# A nanobody against Morchella acyl-CoA binding protein

Our target is the acyl-CoA binding protein of Morchella, one of a family of small helical proteins that carry acyl-CoA esters.

The target sequence: MTSAEFDAAVTAVNSFKKMPSQDDALLFYAYFKTAKFGKPTDGRPGLFDMKGRYKYDAWAKAADELSPEEAQKKYIELYESKKADYEN

The starting nanobody, numbered sequentially along its chain: EVQLAESGGGLVEPGGSLRLSCAASGRITSNNPMGWGRQAPGKQRELVATIDRDGSTAYVDSVKGRFTISRDNAKNTVYLQMNSLKPEDTAVYYCNALVNVGLNDFSDSWGQGTQVTVSS

Modelled complex:
């Protein structure tokens, strides 16, 4: 279960007018997946599935370091720190 | 935006060597996974070598031991050293990077390609 503050942050991030940097986009993804789903259940994709592996590694790292609740807080913190860069 | 500029292709005899370079610019940094693909006449494009953000590399079996991918982060440039070239390596070689095209949307970006021809 996710908090109302987290849900609001997700909505705001999805409404950004500017595209986030590669690194910020990946962190938003990883924290979101960890917040919603915890640890990945599938195995690590191979090196030639570059997109799958890139996303998996970010999610797995976040989930290794953070509980779902902690990931919600990290997502909100990232949103607050970056919103001025991307919201308009 | 995103730019990948390949160079270093050419005509070479079997057993020869070439070094391809790919200068990356725009949003591409050392944190982007990158690689090299090739497309031989009448074939689909295939990735042959990859390098991820932690520097781990992989190669398809047909080029292992002959090709080496490397990256110079200071120059934002990826290289493919191709040794012991065979006629079967004849192809257009494309630089590749994985880039975000939206918040949760990542896609391959390809350069314009450089021709490598291995012929006696």
């Amino acid at each position: 279960m996710t908090s109302a503050e987290f849900d609001a942050a997700v909505t705001a991030v999805n409404s950004f007018k500017k595209m986030p940097s590669q690194d910020d986009a990946l962190l938003f993804y990883a924290y979101f997946k960890t917040a919603k789903f915890g640890k990945p259940t599938d195995g690590r994709p191979g090196l030639f599935d570059m997109k799958g592996r890139y996303k998996y590694d970010a999610w797995a790292k976040a989930a290794d370091e953070l509980s779902p609740e902690e990931a919600q807080k990290k997502y909100i913190e990232l949103y607050e720190s970056k919103k001025a860069d991307y919201e308009n | 935006e995103v730019q990948l500029a390949e160079s270093g292709g050419g005509l070479v005899e079997p057993g020869g060597s070439l070094r391809l370079s790919c200068a990356a610019s725009g949003r591409i940094t050392s944190n982007n996974p990158m690689g090299w693909g090739r497309q031989a006449p009448g074939k689909q494009r295939e990735l042959v070598a990859t390098i991820d953000r932690d520097g781990s590399t992989a190669y398809v079996d047909s080029v292992k031991g002959r090709f080496t991918i490397s990256r110079d982060n200071a120059k934002n440039t990826v290289y493919l050293q191709m040794n012991s070239l065979k006629p079967e390596d004849t192809a257009v070689y494309y630089c590749n990077a994985l880039v975000n095209v939206g918040l949760n949307d990542f896609s391959d970006s390809w350069g314009q390609g450089t021709q490598v021809t291995v012929s006696s």

The site spans several target helices and the loops around Met19 and Phe48. At the outset, the binder's CDR1 meets target Gln22, Asp23 and Tyr54, CDR2 and the framework lie by target Phe48, and CDR3 reaches across the helices.

Every structure and outcome here is a model's prediction, plausible but unverified by experiment. We compare each variant with the working design, the best so far, which stays in place unless a variant beats it.

## CDR3 and its neighbours

In the Arg27Lys/Asn96Glu/Asn104Asp variant, predicted recognition of the target is poorer than in the starting design. The original residues, one in CDR1 and two in CDR3, only graze the target. The model cannot place this variant reliably, so contacts offer no explanation.

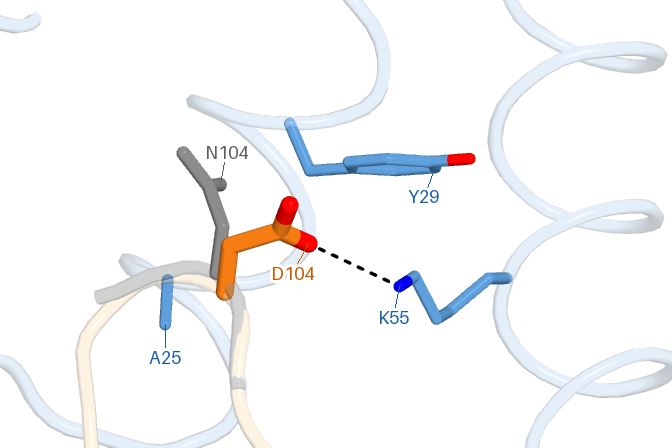
Asn104Asp near target Ala25, Tyr29 and Lys55, with the old side chain gray, the new one orange and target residues blue. In every panel, a dashed line is a polar contact in that particular model; some don't hold up in repeat predictions, and the text doesn't count them.

Leu103Pro on the target: probably a large improvement. This CDR3 leucine rests on target Val13, Ala25 and Phe28. Proline keeps Val13 and trades the others for Pro20, while binder Asn104 gains a hydrogen bond to target Asn14. Proline restricts the backbone, so it may hold the loop in a favorable shape. This becomes our working design.

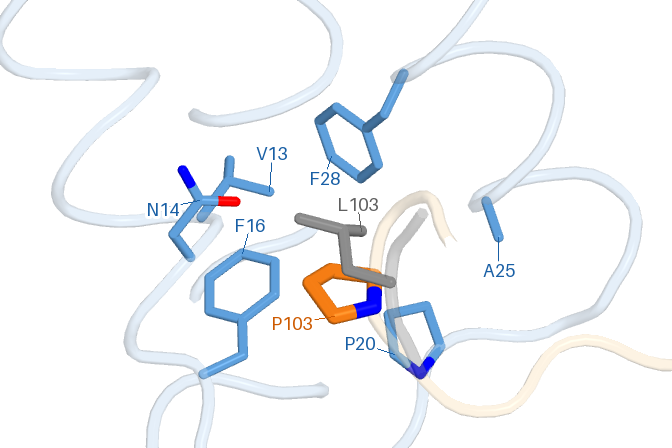
Leu103Pro among target Val13, Asn14, Pro20, Ala25 and Phe28.

With Asn32Gln/Asn100Gln/Asn104Asp, the binder is predicted to bind much less tightly. Binder positions 32, 98 and 100 all lose their hydrogen bonds to target Gln22, position 104 loses its bond to Asn14, and position 31 its bond to Asp23. These substitutions look conservative, but hydrogen bonds depend on precise reach and on matching donors with acceptors.

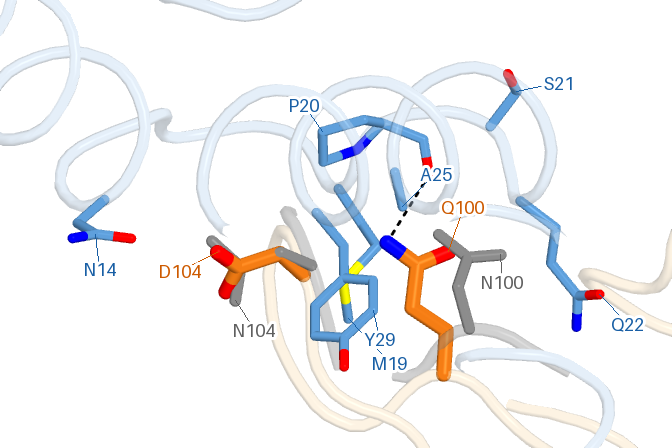
Asn100Gln and Asn104Asp with target Asn14, Met19, Pro20, Gln22 and Tyr29.

The Val101Thr/Gly102Asp variant's computed affinity decreases. Both CDR3 positions skim target Met19 before and after. Binder Asp105 gains a salt bridge to target Lys55, but binder Phe106 loses its contact with Lys51. Giving up glycine's backbone freedom may be part of the cost.

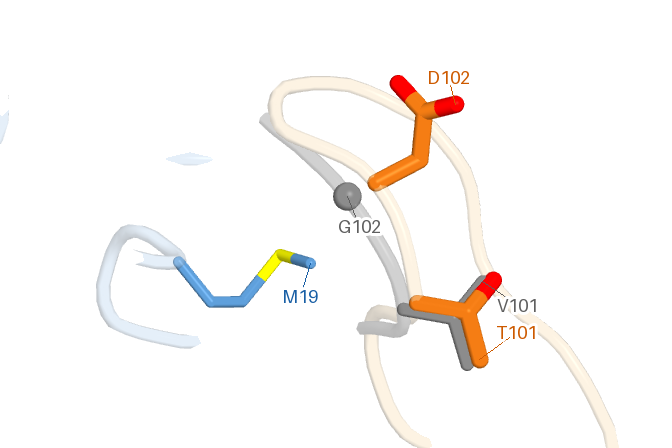
Gly102Asp and Val101Thr beside target Met19.

In the Pro33Ile/Gly102His variant, modelled recognition is far poorer. In CDR1, isoleucine keeps proline's contacts with target Met50 and Tyr54 and adds a backbone hydrogen bond to Gln22. But binder Asn31 and Asn32 lose their bonds to target Asp23 and Gln22, and His102 hardly engages. Proline may be positioning its neighbours.

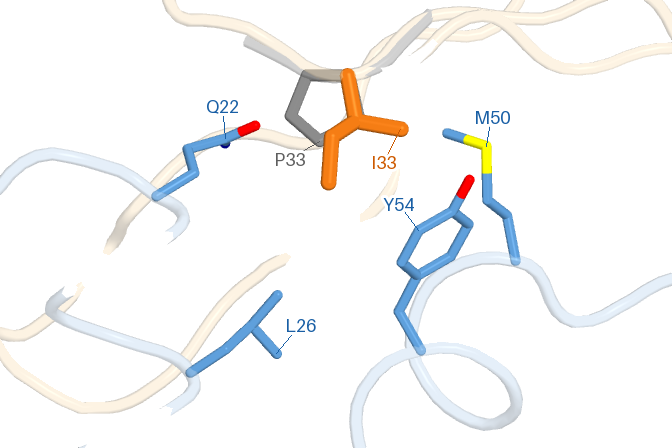
Pro33Ile near target Gln22, Leu26, Met50 and Tyr54, with the old binder laid onto the new pose.

Val101Ile/Gly102Met/Phe106Trp on the target: probably a severe impairment. The larger residues at 101 and 102 still only brush target Met19. In CDR3, Phe106 lies among target Gln22, Ala25, Leu26, Lys51, Tyr54 and Lys55; tryptophan trades Gln22 for Tyr29. Meanwhile, binder Pro103 leaves target Val13 and binder Asn104 leaves Tyr29, suggesting that the added bulk displaces the loop.

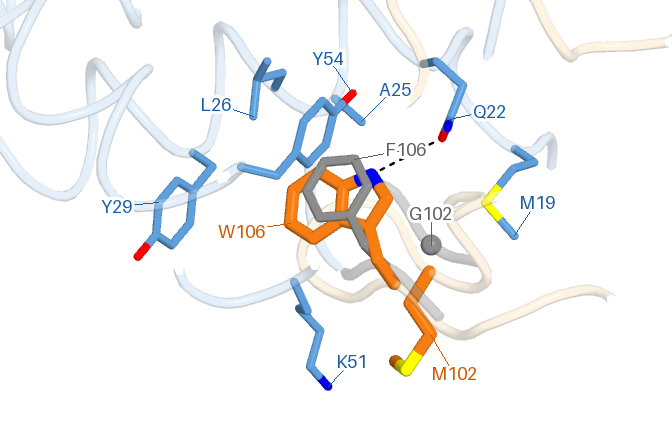
Phe106Trp and Gly102Met with target Met19, Gln22, Leu26, Tyr29, Lys51 and Tyr54.

## The aromatic patch and the surface around target Met50

With Asp52Tyr/Asn104Met, the binder is expected to bind more tightly. In CDR2, Asp52 has no steady contact in the working design, whereas tyrosine hydrogen-bonds to the backbone of target Leu47 and lies against target Leu47, Met50 and Arg53. At 104, methionine gives up the bond to target Asn14 and extends from Tyr29 to Phe28, Phe32 and Tyr75, aromatic rings that suit a flexible, nonpolar chain. Either change could be responsible, and we carry both forward.

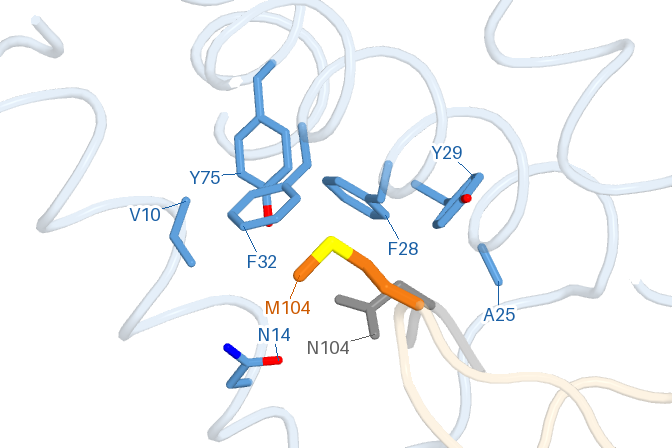
Asn104Met with target Asn14, Phe28, Tyr29, Phe32 and Tyr75.

The Asp108Val variant's predicted affinity falls. This CDR3 aspartate only grazes target Met50, while valine settles against Met50 and Lys51. However, binder Asn32 loses its hydrogen bond to target Gln22, and binder Thr50 loses touch with Phe48. The local gain seems to be paid for elsewhere.

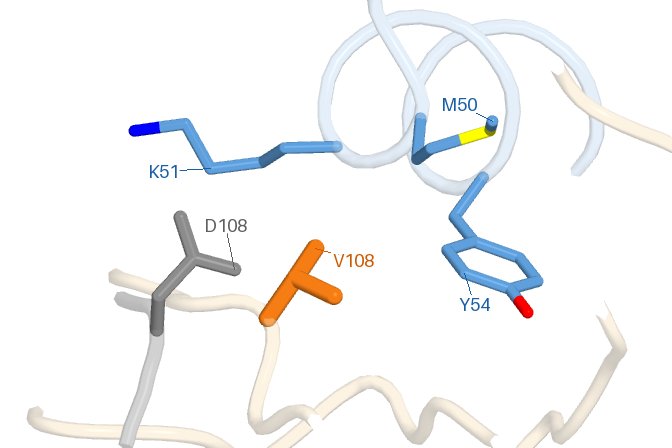
Asp108Val beside target Met50, Lys51 and Tyr54.

In the Leu98Arg/Phe106Val variant, predicted recognition is much poorer. In CDR3, Leu98 normally sits against target Met50, Lys51 and Tyr54, sharing that tyrosine with binder Phe106. No reliable pose emerges for the variant. A positive charge near target Lys51 and the loss of a broad ring are both plausible causes.

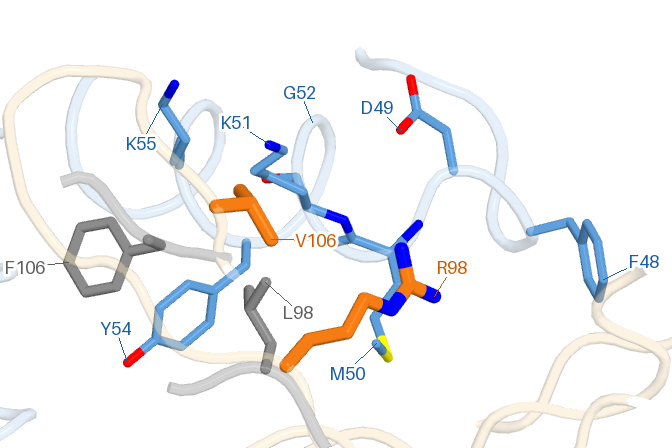
Phe106Val and Leu98Arg near target Met50, Lys51, Tyr54 and Lys55, with the variant laid onto the earlier design's pose.

## Around target Gln22 and Phe48

Asn100Ala on the target: probably a wash. Alanine gives up this CDR3 asparagine's hydrogen bond to the backbone of target Pro20 and its contacts with Met19 and Ala25. It nestles against target Gln22 and keeps its own backbone bond to that residue. The asparagine side chain seems dispensable, but without a gain we leave it in place.

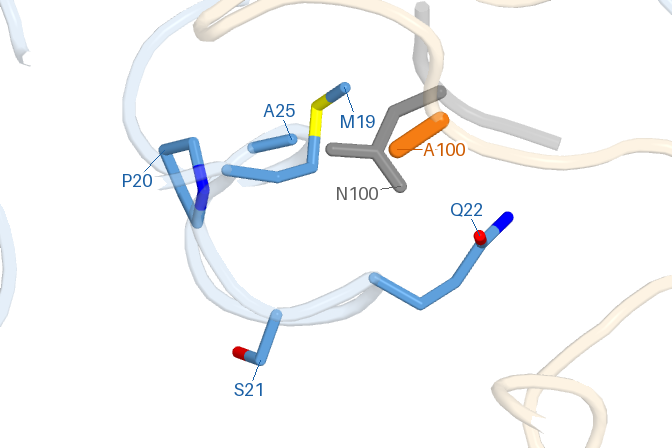
Asn100Ala with target Met19, Pro20, Gln22 and Ala25.

With Ala58Pro, the binder is predicted to bind about as tightly as before. At this CDR2 position, both residues rest against target Leu47 and Phe48. One small nonpolar side chain apparently serves as well as the other, and alanine stays.

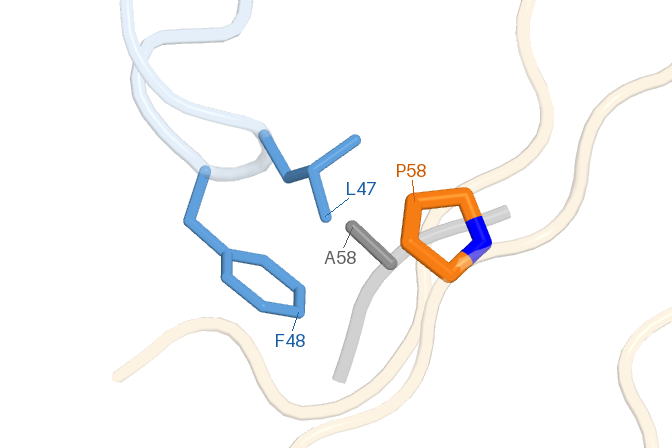
Ala58Pro against target Leu47 and Phe48.

The Pro33Met/Tyr52Ile variant's modelled affinity drops sharply. Isoleucine keeps none of tyrosine's contacts with target Leu47, Met50 and Arg53. Methionine exchanges target Met50 for Gln22 and Leu26, and the whole pose shifts. As in the earlier variant lacking Pro33, binder Asn31 and Asn32 lose their hydrogen bonds to target Asp23 and Gln22.

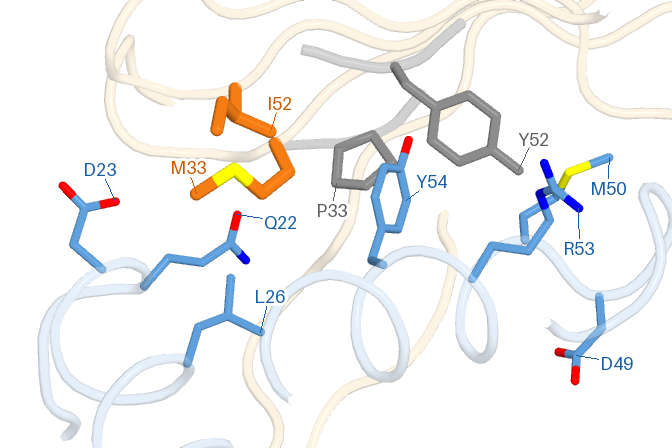
Pro33Met and Tyr52Ile with target Gln22, Asp23, Leu26, Met50, Arg53 and Tyr54.

In the Asn100Tyr variant, computed recognition is far poorer. Tyrosine lies against target Met19, Pro20 and Ala25 and keeps the backbone bond to Gln22, though not the bond to Pro20. Further along, binder Pro103 loses target Val13 and Pro20, and binder Met104 loses Phe28. Since alanine is tolerated here, the likely trouble is a bulky ring pushing the loop aside.

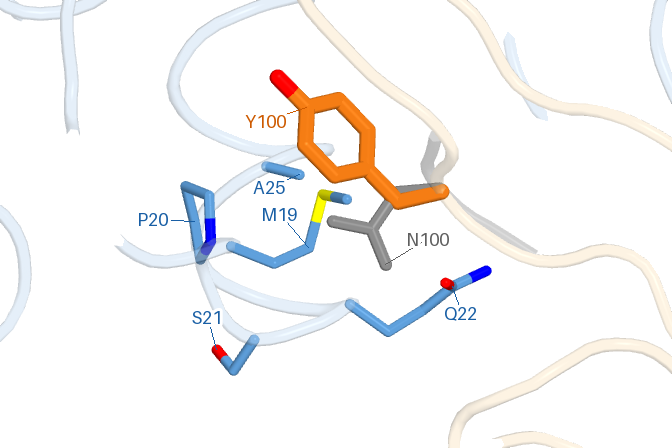
Asn100Tyr among target Met19, Pro20, Gln22 and Ala25.

Arg27Thr/Ala97Leu on the target: probably a major impairment. Threonine loses arginine's faint contact with target Met19 and Pro20, and CDR3 position 97 only skims Met50 either way. Yet binder Asn31 loses its hydrogen bond to target Asp23, and binder Asn100 its backbone bond to Gln22. The effect looks indirect, perhaps acting through loop shape.

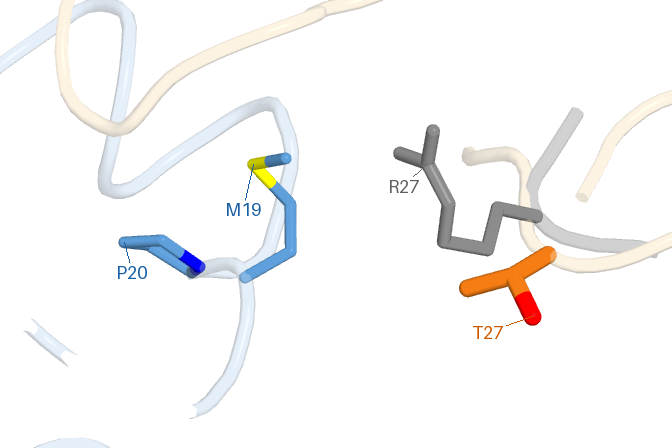
Arg27Thr near target Met19 and Pro20.

With Asn31His/Ala58Gly/Asn100Ala, the binder is predicted to bind more tightly. In CDR1, histidine keeps the hydrogen bond to target Asp23 and also leans against that residue. Glycine loosens the contact with target Leu47 and Phe48, and Ala100 again holds Gln22 through its backbone. Asn100Ala is neutral alone, so the gain may come from either other change or from the combination. All three enter the working design.

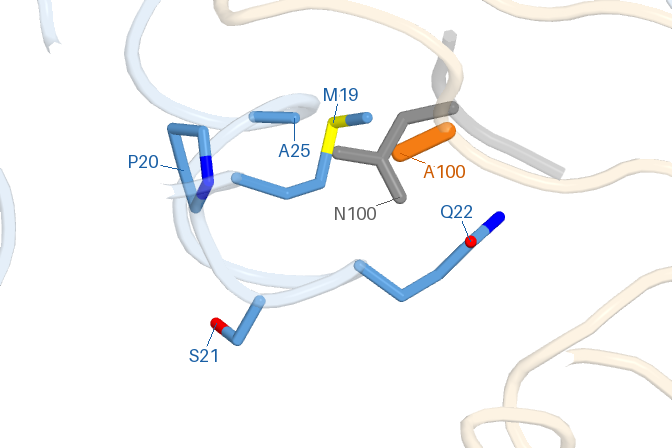
Asn100Ala beside target Met19, Pro20, Gln22 and Ala25.

## CDR3 against the target helices

The Met34Leu/Pro103Met/Phe106Leu variant's expected affinity decreases steeply. CDR1 position 34 only brushes target Met50 either way. Met103 adds target Ala25 and Phe28, but Leu106 no longer reaches Gln22, Ala25 or Leu26, and binder Met104 loses Tyr75. Losing the proline's rigidity, the phenyl ring's breadth or both could account for this.

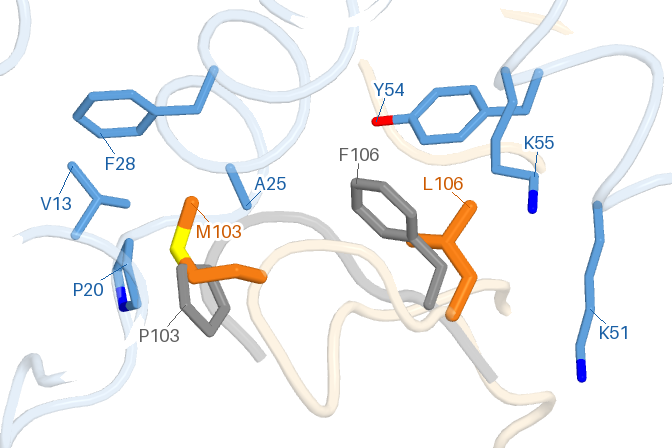
Phe106Leu and Pro103Met with target Val13, Pro20, Ala25, Phe28, Lys51 and Tyr54.

In the Phe106Glu variant, predicted recognition is much poorer. Glutamate keeps its contact with target Tyr54 and its backbone bond to Lys51, and forms a salt bridge with Lys55; binder Asp105 forms another with Lys51. But the contacts with target Gln22, Ala25 and Leu26 disappear. Charge pairing seems a poor substitute for covering this largely nonpolar surface.

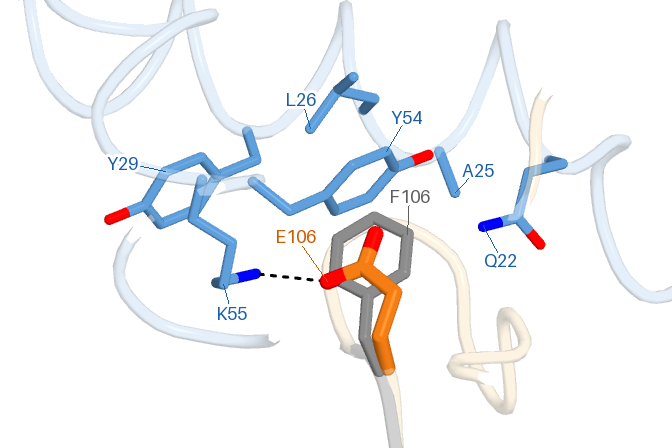
Phe106Glu among target Gln22, Ala25, Leu26, Tyr54 and Lys55.

Ala100Ile/Met104Trp on the target: a probable impairment. Isoleucine reaches target Met19, Ala25 and Leu26. Tryptophan hydrogen-bonds to target Asn14 and keeps Phe28, Tyr29 and Phe32, but misses Tyr75. Although binder Arg27 gains hydrogen bonds to the target backbone, binder Leu98 loses its bond to Gln22 and binder Pro103 leaves Val13. Once more, extra bulk may be unseating the loop.

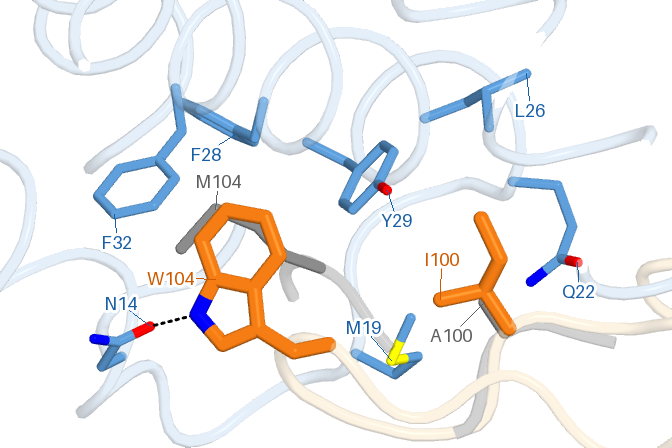
Met104Trp and Ala100Ile with target Asn14, Met19, Leu26, Phe28, Tyr29 and Phe32.

## The whole interface

The best design overall carries Asn31His/Asp52Tyr/Ala58Gly/Asn100Ala/Leu103Pro/Asn104Met. It is predicted to bind far better than the starting nanobody, and its interface is modelled with confidence.

Its sequence: EVQLAESGGGLVEPGGSLRLSCAASGRITSHNPMGWGRQAPGKQRELVATIYRDGSTGYVDSVKGRFTISRDNAKNTVYLQMNSLKPEDTAVYYCNALVAVGPMDFSDSWGQGTQVTVSS

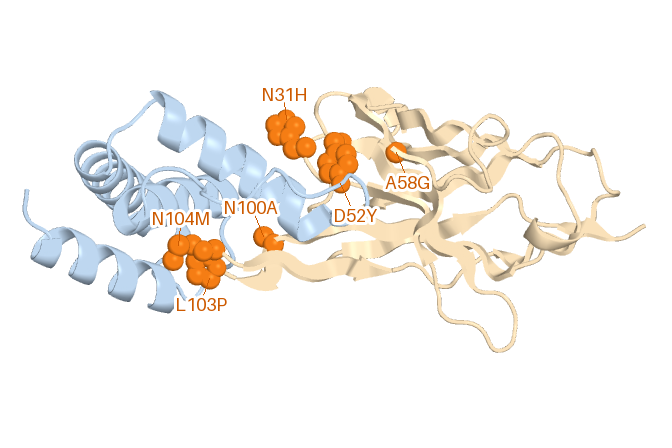
The final complex, with the target pale blue, the binder pale orange and side chains that differ from the start as orange spheres.

So what does this target want? In CDR3, the predictions favor proline at 103, against target Val13 and Pro20, and phenylalanine at 106, spanning target Ala25, Leu26 and Tyr54. Each is supported by a single change. They also favor a small residue at 100 and, on evidence from combined changes, nonpolar Leu98 by target Met50 and flexible Met104 in the aromatic patch.

In CDR2, the preferred design uses Tyr52 to hydrogen-bond to the backbone of target Leu47 and cover Met50. Binder Leu47, Thr50 and Val60 surround target Phe48, while position 58 accepts several small residues. In CDR1, it uses His31 and Asn32 to hydrogen-bond to target Asp23 and Gln22, with Pro33 beside them. The binder's backbone at 98 and 100 also holds target Gln22.

The predictions argue against bulk at 100, glutamate at 106 and valine at 108, and less directly against replacing Pro33 or Gly102. Above all, they favor keeping the hydrogen bonds to target Gln22 and Asp23 and the fit of CDR3 against the helices, since new contacts made at their expense repeatedly come with weaker predicted binding.